# Mutational analysis of an antibody Fv against an EVE domain-containing protein

The target is an EVE domain-containing protein: MAQYWLFKSEPTTFSIDNLIKSPRQTTCWEGVRNYQARNFMKFMNVGDLGFFYHSNTDPPAIVGIIKVVKAAYPDSFAFDSRSRYFDPRSAPDSPRWFLVDVQFVKKFPQALYLDQLRAIKGLEKMELLRKGSRLSIQPVHPEEWQRVLDFVQKNTKPSSTQK

The starting Fv, numbered sequentially along each chain, is: VH: EVQLVESGGSVVQPGRALRLSCAASGITLIDLEDYWVRQAPGKGLEWLGVIFSVGGPTYYADSVKGRFTISRDNSKNTLYLQMNSLRIEDTAVYYCAKALGDEDGYYNPTIVWGQGTTVTVSS VL: QSVLTQPRSVSGSPGQSVTISCTGTSSDFGEYNLVSWYQQHPGKAPKFMIYDNNKRPSGVPDRFSGSKSGNTASLIISGLQAEDEADYYCSSFTDSKQYVFGGGTQLTVL

Here is the predicted structure of the unmutated complex.
Amino acid sequence: MAQYWLFKSEPTTFSIDNLIKSPRQTTCWEGVRNYQARNFMKFMNVGDLGFFYHSNTDPPAIVGIIKVVKAAYPDSFAFDSRSRYFDPRSAPDSPRWFLVDVQFVKKFPQALYLDQLRAIKGLEKMELLRKGSRLSIQPVHPEEWQRVLDFVQKNTKPSSTQK
Amino acid sequence: EVQLVESGGSVVQPGRALRLSCAASGITLIDLEDYWVRQAPGKGLEWLGVIFSVGGPTYYADSVKGRFTISRDNSKNTLYLQMNSLRIEDTAVYYCAKALGDEDGYYNPTIVWGQGTTVTVSS
Amino acid sequence: QSVLTQPRSVSGSPGQSVTISCTGTSSDFGEYNLVSWYQQHPGKAPKFMIYDNNKRPSGVPDRFSGSKSGNTASLIISGLQAEDEADYYCSSFTDSKQYVFGGGTQLTVL
Repeated sequence: MAQYWLFKSEPTTFSIDNLIKSPRQTTCWEGVRNYQARNFMKFMNVGDLGFFYHSNTDPPAIVGIIKVVKAAYPDSFAFDSRSRYFDPRSAPDSPRWFLVDVQFVKKFPQALYLDQLRAIKGLEKMELLRKGSRLSIQPVHPEEWQRVLDFVQKNTKPSSTQK
Repeated sequence: EVQLVESGGSVVQPGRALRLSCAASGITLIDLEDYWVRQAPGKGLEWLGVIFSVGGPTYYADSVKGRFTISRDNSKNTLYLQMNSLRIEDTAVYYCAKALGDEDGYYNPTIVWGQGTTVTVSS
Repeated sequence: QSVLTQPRSVSGSPGQSVTISCTGTSSDFGEYNLVSWYQQHPGKAPKFMIYDNNKRPSGVPDRFSGSKSGNTASLIISGLQAEDEADYYCSSFTDSKQYVFGGGTQLTVL
């Protein structure tokens, strides 16, 4: 069974629209510099799904769904002194940081804002909603995943009916 | 200081169930991951599974998948191992271990181990 | 059982250096290609000694070092002391998303 994740990105750095316009709608997920987030990436399998969350913006929101298409591998940007993600403590023979590749699946017709998420019953323990959470890659429980999807579905008009 | 104390090990017959506990105290670093590891008499270490502090999926070694379940109770700072359908080959000392990091996601990891609890499966 | 191969035993004299090898397939080391090492004295829990192939956790003496080349990881212990007599295990994260240990190496200090 696919596992469920959440990926945070600042939309001024890399938005879901940037992903849609990327070659094959695919990107490596760069910039992870938290060990806990790094460790979640190594457990990701090809076919796992994730929410794309726009962070550090007003308002922050879940904006769509992505899929893991390449399992974790060493982050070569960490070796490049010209990258904004350079880490001189990471080396090719002892890499500290890792990437996964993700592919666009779906953009929600309307963004699901953080305040709306807090109103959904059954999400009280979701890591995204925990006070003080800074984790840029985090797991999503299957029940949490489904509750978010159910909310999006109820608040979206079917395109074929449009009336 | 961080201490992990396993309990619940005993002598049981094959096919029975047993629940192990791992009580944690003194944690001042970021709690990242918990592991169960076992060591059969005179043998090496065998990883059994992992659970994350922030929830999410649990992962198991193939040798115990479907028979063992790892869970946490964060209100009690306690890790559990539920062992069903026990076999003679499950006889071992069972350790819990905890990976800890700093607030920025960790720079110098620490892995703390308990002292183990003994499970003997015999007729 | 054990996926990673270690010598059953090694020995050295006080003040000398020893190397403990850990060999597997590329799949056994996985895409991460990162190895940890643990020390275990008799009747005691394992102790975390090396991570990420060659890094030491806080409190581990610098006479313990690690390396990895191809499909062989090595723990190097220089300036051997009597208290280094223990069992040593390598560990990796495989392509199958499993942590695995080597079979262990008994170090004797003569």

All structures and binding effects described here are computational predictions, not measurements.

## CDR-H3 and the contacts around target Lys42 and Phe43

The first mutant is heavy Asp104Leu + light Phe93Tyr. In the starting design, which serves as the reference, Asp104 (CDR-H3) has no stable contact, while Phe93 (CDR-L3) rests against target Lys42 and Phe43. The mutant scores far below the reference. It cannot be placed reliably on the target, so contacts offer no explanation.

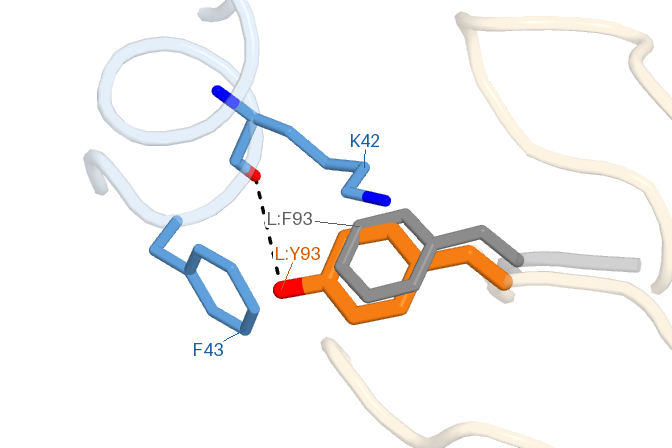
Light Phe93Tyr beside target Lys42 and Phe43, with the old side chain gray, the new one orange and target residues blue. These views use one predicted model apiece and draw its polar contacts as dashes; the text goes by what most predictions agree on, which may be fewer bonds.

Heavy Asp104Leu + light Tyr99Asp pairs the same heavy mutation with replacement of a CDR-L3 tyrosine that hydrogen-bonds to target Lys42 and lies against Phe43. This mutant is predicted to bind worse. Neither new residue holds a contact, and heavy Tyr106 leaves target Tyr35. Aspartate is probably too short and polar to replace the ring, although Asp104Leu, common to both mutants so far, may share responsibility.

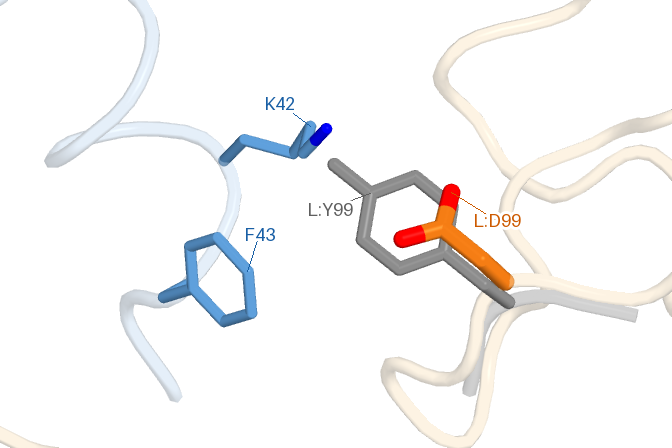
Light Tyr99Asp with target Lys42 and Phe43.

In heavy Tyr107Phe + light Leu34Asp, the original tyrosine (CDR-H3) lies along target Arg89 and Arg96, and the leucine (CDR-L1) meets target Pro95 and Phe98. The pair is predicted to be harmless but brings no gain. The backbone of Phe107 bonds to target Arg96 and its ring meets Trp97. Asp34 forms a salt bridge with target Lys42, which loses its bond to light Tyr99, suggesting an even trade.

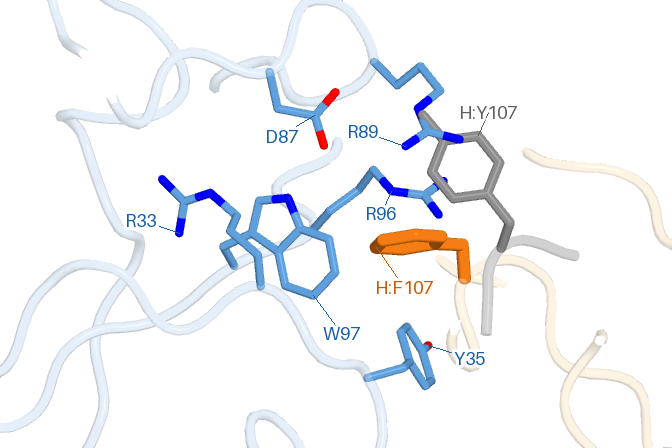
Heavy Tyr107Phe among target Arg89, Arg96 and Trp97.

Heavy Tyr59Asp + light Leu34Phe changes that leucine again, together with a CDR-H2 tyrosine that covers target Phe43 and hydrogen-bonds to its backbone. The calculation disfavors it. Phe34 keeps the leucine's partners, whereas Asp59 makes no lasting contact and packing loosens elsewhere. Uncovering target Phe43 is the likelier cost, though the larger ring at light 34 could contribute.

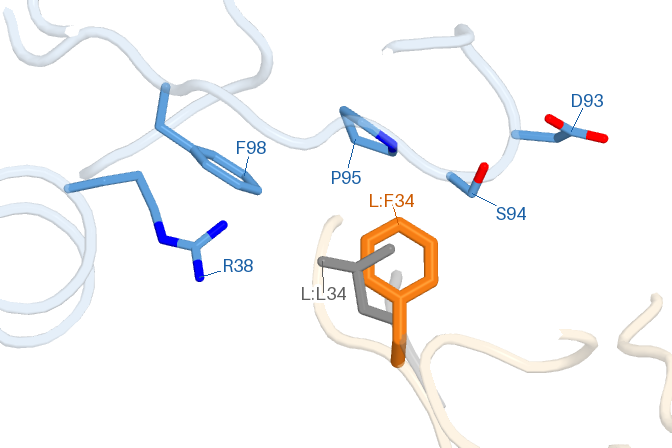
Light Leu34Phe with target Pro95 and Phe98.

## The heavy-chain flank and the aromatic core

Heavy Ile30Arg + Pro57Leu alters a CDR-H1 isoleucine with no consistent partner and a CDR-H2 proline that touches target Gln3 and Trp5. It scores above the starting design and becomes the reference. Leu57 keeps both contacts and also reaches target Phe40 and Pro139, plausibly filling this hydrophobic patch more fully. Arg30 sits near the like charge of target Arg130, which offers no obvious benefit, but the two effects cannot be separated.

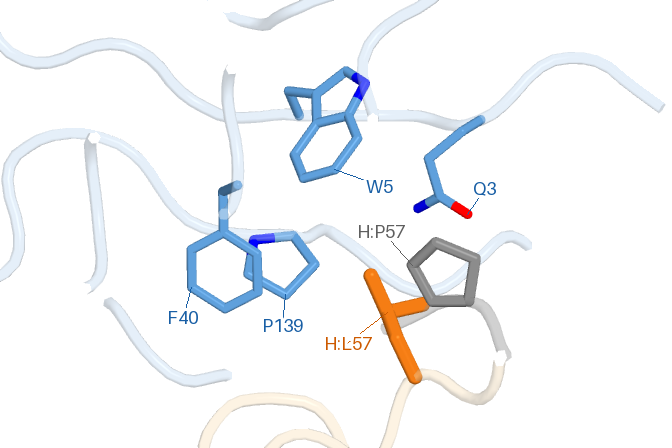
Heavy Pro57Leu with target Gln3, Trp5, Phe40 and Pro139.

Light Tyr32Asp + Phe93Tyr changes two rings beside target Lys42. Tyr32 (CDR-L1) bonds to the lysine's backbone and packs against it, Ala72 and Phe98 of the target, while Phe93 also meets target Phe43. Predicted binding is far worse. Asp32 gains a salt bridge to Lys42 but gives up Ala72, and Tyr93 now bonds to the lysine's backbone in place of light Tyr32 and Lys97. An exposed ion pair may be poor compensation for a well-seated ring.

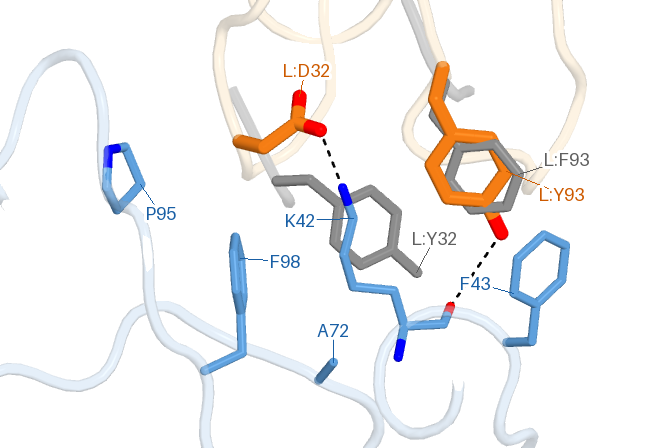
Light Tyr32Asp + Phe93Tyr around target Lys42, Phe43, Ala72 and Phe98.

Light Lys55Leu + Phe93Tyr combines the same CDR-L3 mutation with replacement of a CDR-L2 lysine that hydrogen-bonds to target Ser94 and the Arg89 backbone. The mutant scores level with the reference. Leu55 leans on target Arg96, and Tyr93 retains target Phe43. The heavy chain gains salt bridges to target Glu127 and Arg130 but loses bonds to Gln36 and Asn39. Tyr93 is thus tolerated in this setting, so it may not alone explain the earlier large drops.

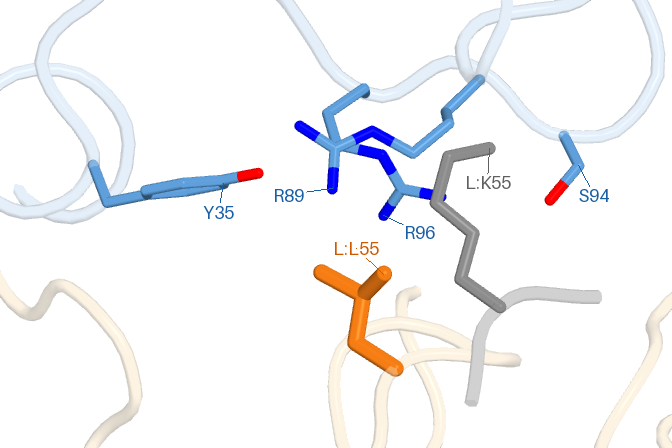
Light Lys55Leu near target Arg89, Ser94 and Arg96.

## The target loop from Arg89 to Arg96 and nearby contacts

Heavy Tyr106Ala + Tyr107Leu removes two CDR-H3 rings. Tyr106 only grazes target Tyr35, Arg89 and Arg96, and Tyr107 rests on Arg89. The calculation is essentially indifferent. Ala106 bonds to Arg89 through its backbone and Leu107 brushes Tyr35, so these rings appear to contribute little.

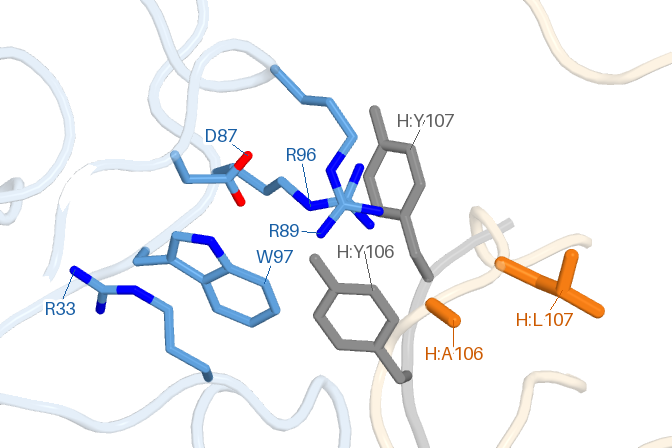
Heavy Tyr106Ala + Tyr107Leu near target Arg89, Arg96 and Trp97.

In light Asn33Met + Asn54Ser, the first asparagine (CDR-L1) skims target Pro92 and Pro95, and the second (CDR-L2) hydrogen-bonds to target Ser94. Predicted binding hardly changes. Met33 finds no regular partner and Ser54 only just reaches Ser94, suggesting that the original contacts are peripheral.

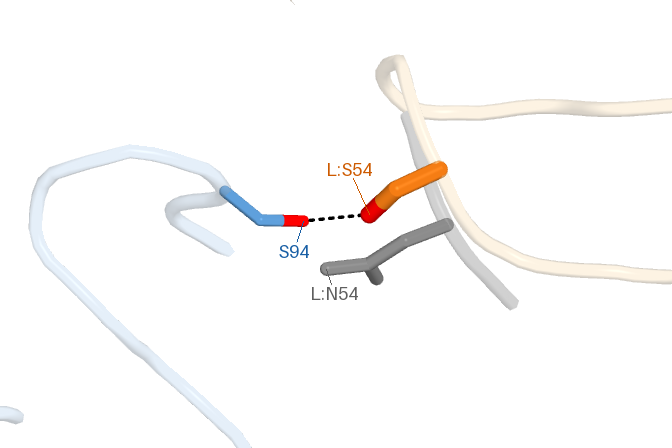
Light Asn54Ser beside target Ser94.

Light Glu31Arg + Asn54Ser repeats the serine and reverses a CDR-L1 charge in marginal contact with target Ala72, Pro74 and Phe98. This too is predicted to be neutral. Arg31 settles against Ala72, a nonpolar partner unlikely to prefer either charge, and the bond from light 54 to target Ser94 again seems dispensable.

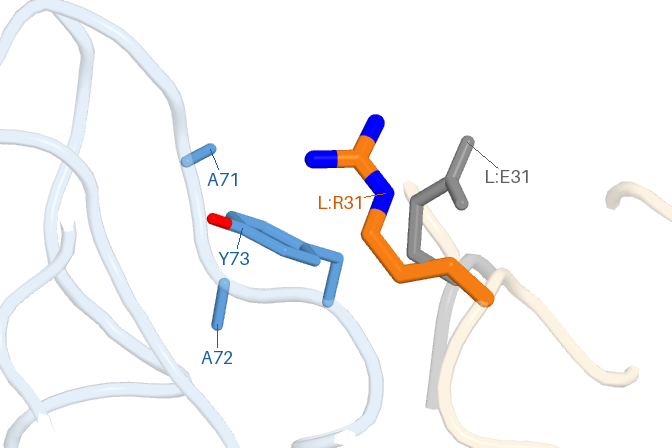
Light Glu31Arg alongside target Ala71, Ala72 and Tyr73.

Heavy Glu33Asn + light Asn53Trp replaces a CDR-H1 glutamate that packs against and hydrogen-bonds to target Asn39, and a CDR-L2 asparagine bonded to the backbone of target Asp93. The mutant falls far below the reference. The shorter Asn33 loses its partner, Trp53 lies against target Ser94, and light Tyr32 loses its bond to target Lys42. The missing polar contacts or the bulky indole could each unsettle the interface.

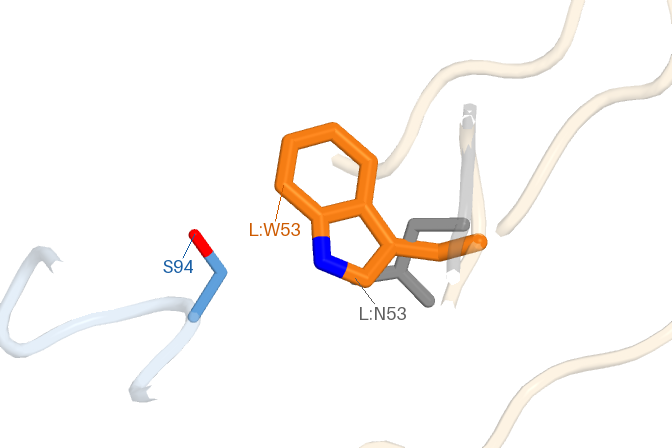
Light Asn53Trp beside target Ser94, with the old binder superimposed on the new pose.

## Around target Pro139, Tyr35 and Arg96

Heavy Gly55Asn + Leu57Ile concerns CDR-H2, where the glycine is in faint contact with target Pro139 and the leucine spans target Gln3, Trp5, Phe40 and Pro139. It scores about the same as the reference, which is kept. Asn55 hydrogen-bonds to target His141, Glu144 and the Pro139 backbone, while Ile57 retains only Pro139. The polar gains may merely offset the lost packing.

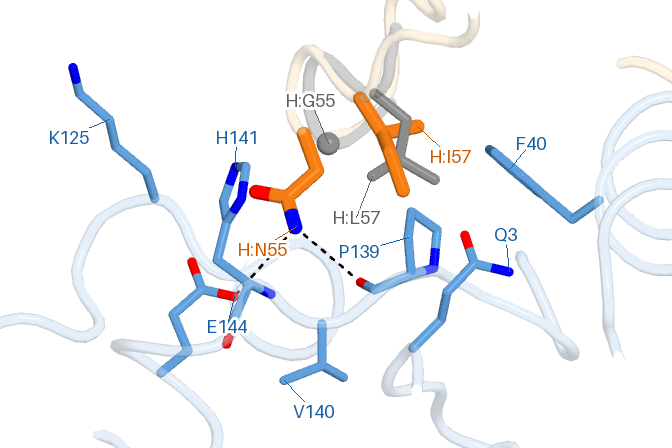
Heavy Gly55Asn + Leu57Ile near target Phe40, Pro139, His141 and Glu144.

Heavy Asn108Leu changes a single CDR-H3 residue that has no persistent contact. It is predicted to be helpful and is carried into the new reference. Leu108 packs against target Tyr35, and salt bridges appear from heavy Arg30 to target Glu127 and from heavy Glu103 to target Arg130. Those bridges also arose in a neutral mutant, so nonpolar cover for the tyrosine ring is the likelier reason.

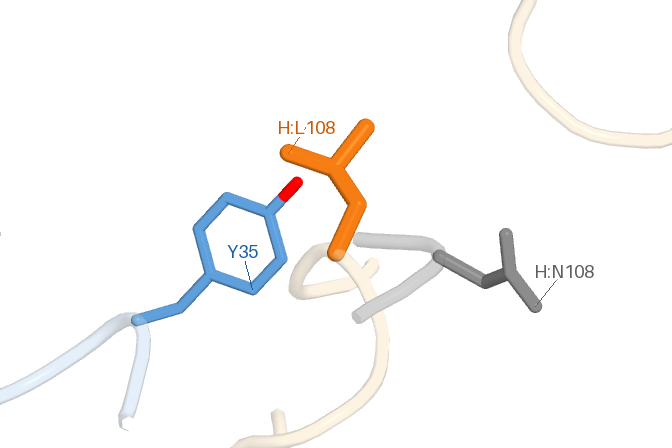
Heavy Asn108Leu beside target Tyr35.

In heavy Leu32Tyr + light Lys55Asn, the leucine (CDR-H1) rests on target Gln36, and the lysine bonds to target Ser94 while lying close to the positive charge of Arg96. The calculation favors this mutant, which replaces the reference. Tyr32 stays on Gln36, heavy Arg30 gains a bond to that glutamine, and Asn55 hydrogen-bonds to Arg96. Exchanging repulsion for a hydrogen bond may help, since the mutant with leucine at light 55 also removed the charge yet gained nothing. Tyr32 could equally be responsible.

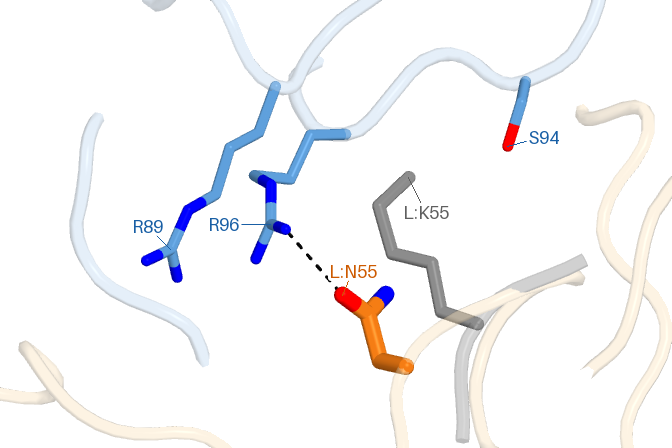
Light Lys55Asn near target Arg89, Ser94 and Arg96.

## What the target asks of a binder

The best design carries heavy Ile30Arg + Leu32Tyr + Pro57Leu + Asn108Leu with light Lys55Asn. It scores far above the starting design, and its interface is modelled with confidence.

Its sequence is: VH: EVQLVESGGSVVQPGRALRLSCAASGITLRDYEDYWVRQAPGKGLEWLGVIFSVGGLTYYADSVKGRFTISRDNSKNTLYLQMNSLRIEDTAVYYCAKALGDEDGYYLPTIVWGQGTTVTVSS VL: QSVLTQPRSVSGSPGQSVTISCTGTSSDFGEYNLVSWYQQHPGKAPKFMIYDNNNRPSGVPDRFSGSKSGNTASLIISGLQAEDEADYYCSSFTDSKQYVFGGGTQLTVL

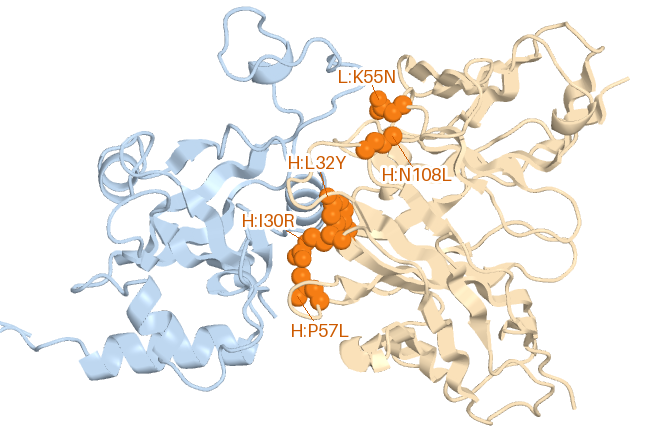
The final complex, with the target pale blue, the binder pale orange and side chains that differ from the start as orange spheres.

The predictions favor an aromatic enclosure for target Phe40, Lys42 and Phe43, built from heavy Phe52 and Tyr59 and light Tyr32, Phe93 and Tyr99. They favor leucine at heavy 108 against target Tyr35, the only gain traced to a single mutation. With less certainty, they favor leucine at heavy 57 near target Trp5 and Pro139, and a neutral polar residue at light 55 facing target Arg96. Acidic partners complete the modelled interface: heavy Glu33 for target Asn39, light Asp52 for target Arg38, and heavy Glu103 and Asp104 for target Arg130 and Arg134.

Aspartate in place of the tyrosines at heavy 59, light 32 or light 99 is best avoided, as are heavy Asp104Leu and the pair heavy Glu33Asn + light Asn53Trp, although each was disfavored only in combination. Heavy 106 and 107 and light 31, 33 and 54 appear more permissive. Overall, the calculation favors preserving the aromatic core and extending nonpolar contact around it, whereas extra salt bridges or hydrogen bonds do not reliably improve predicted binding.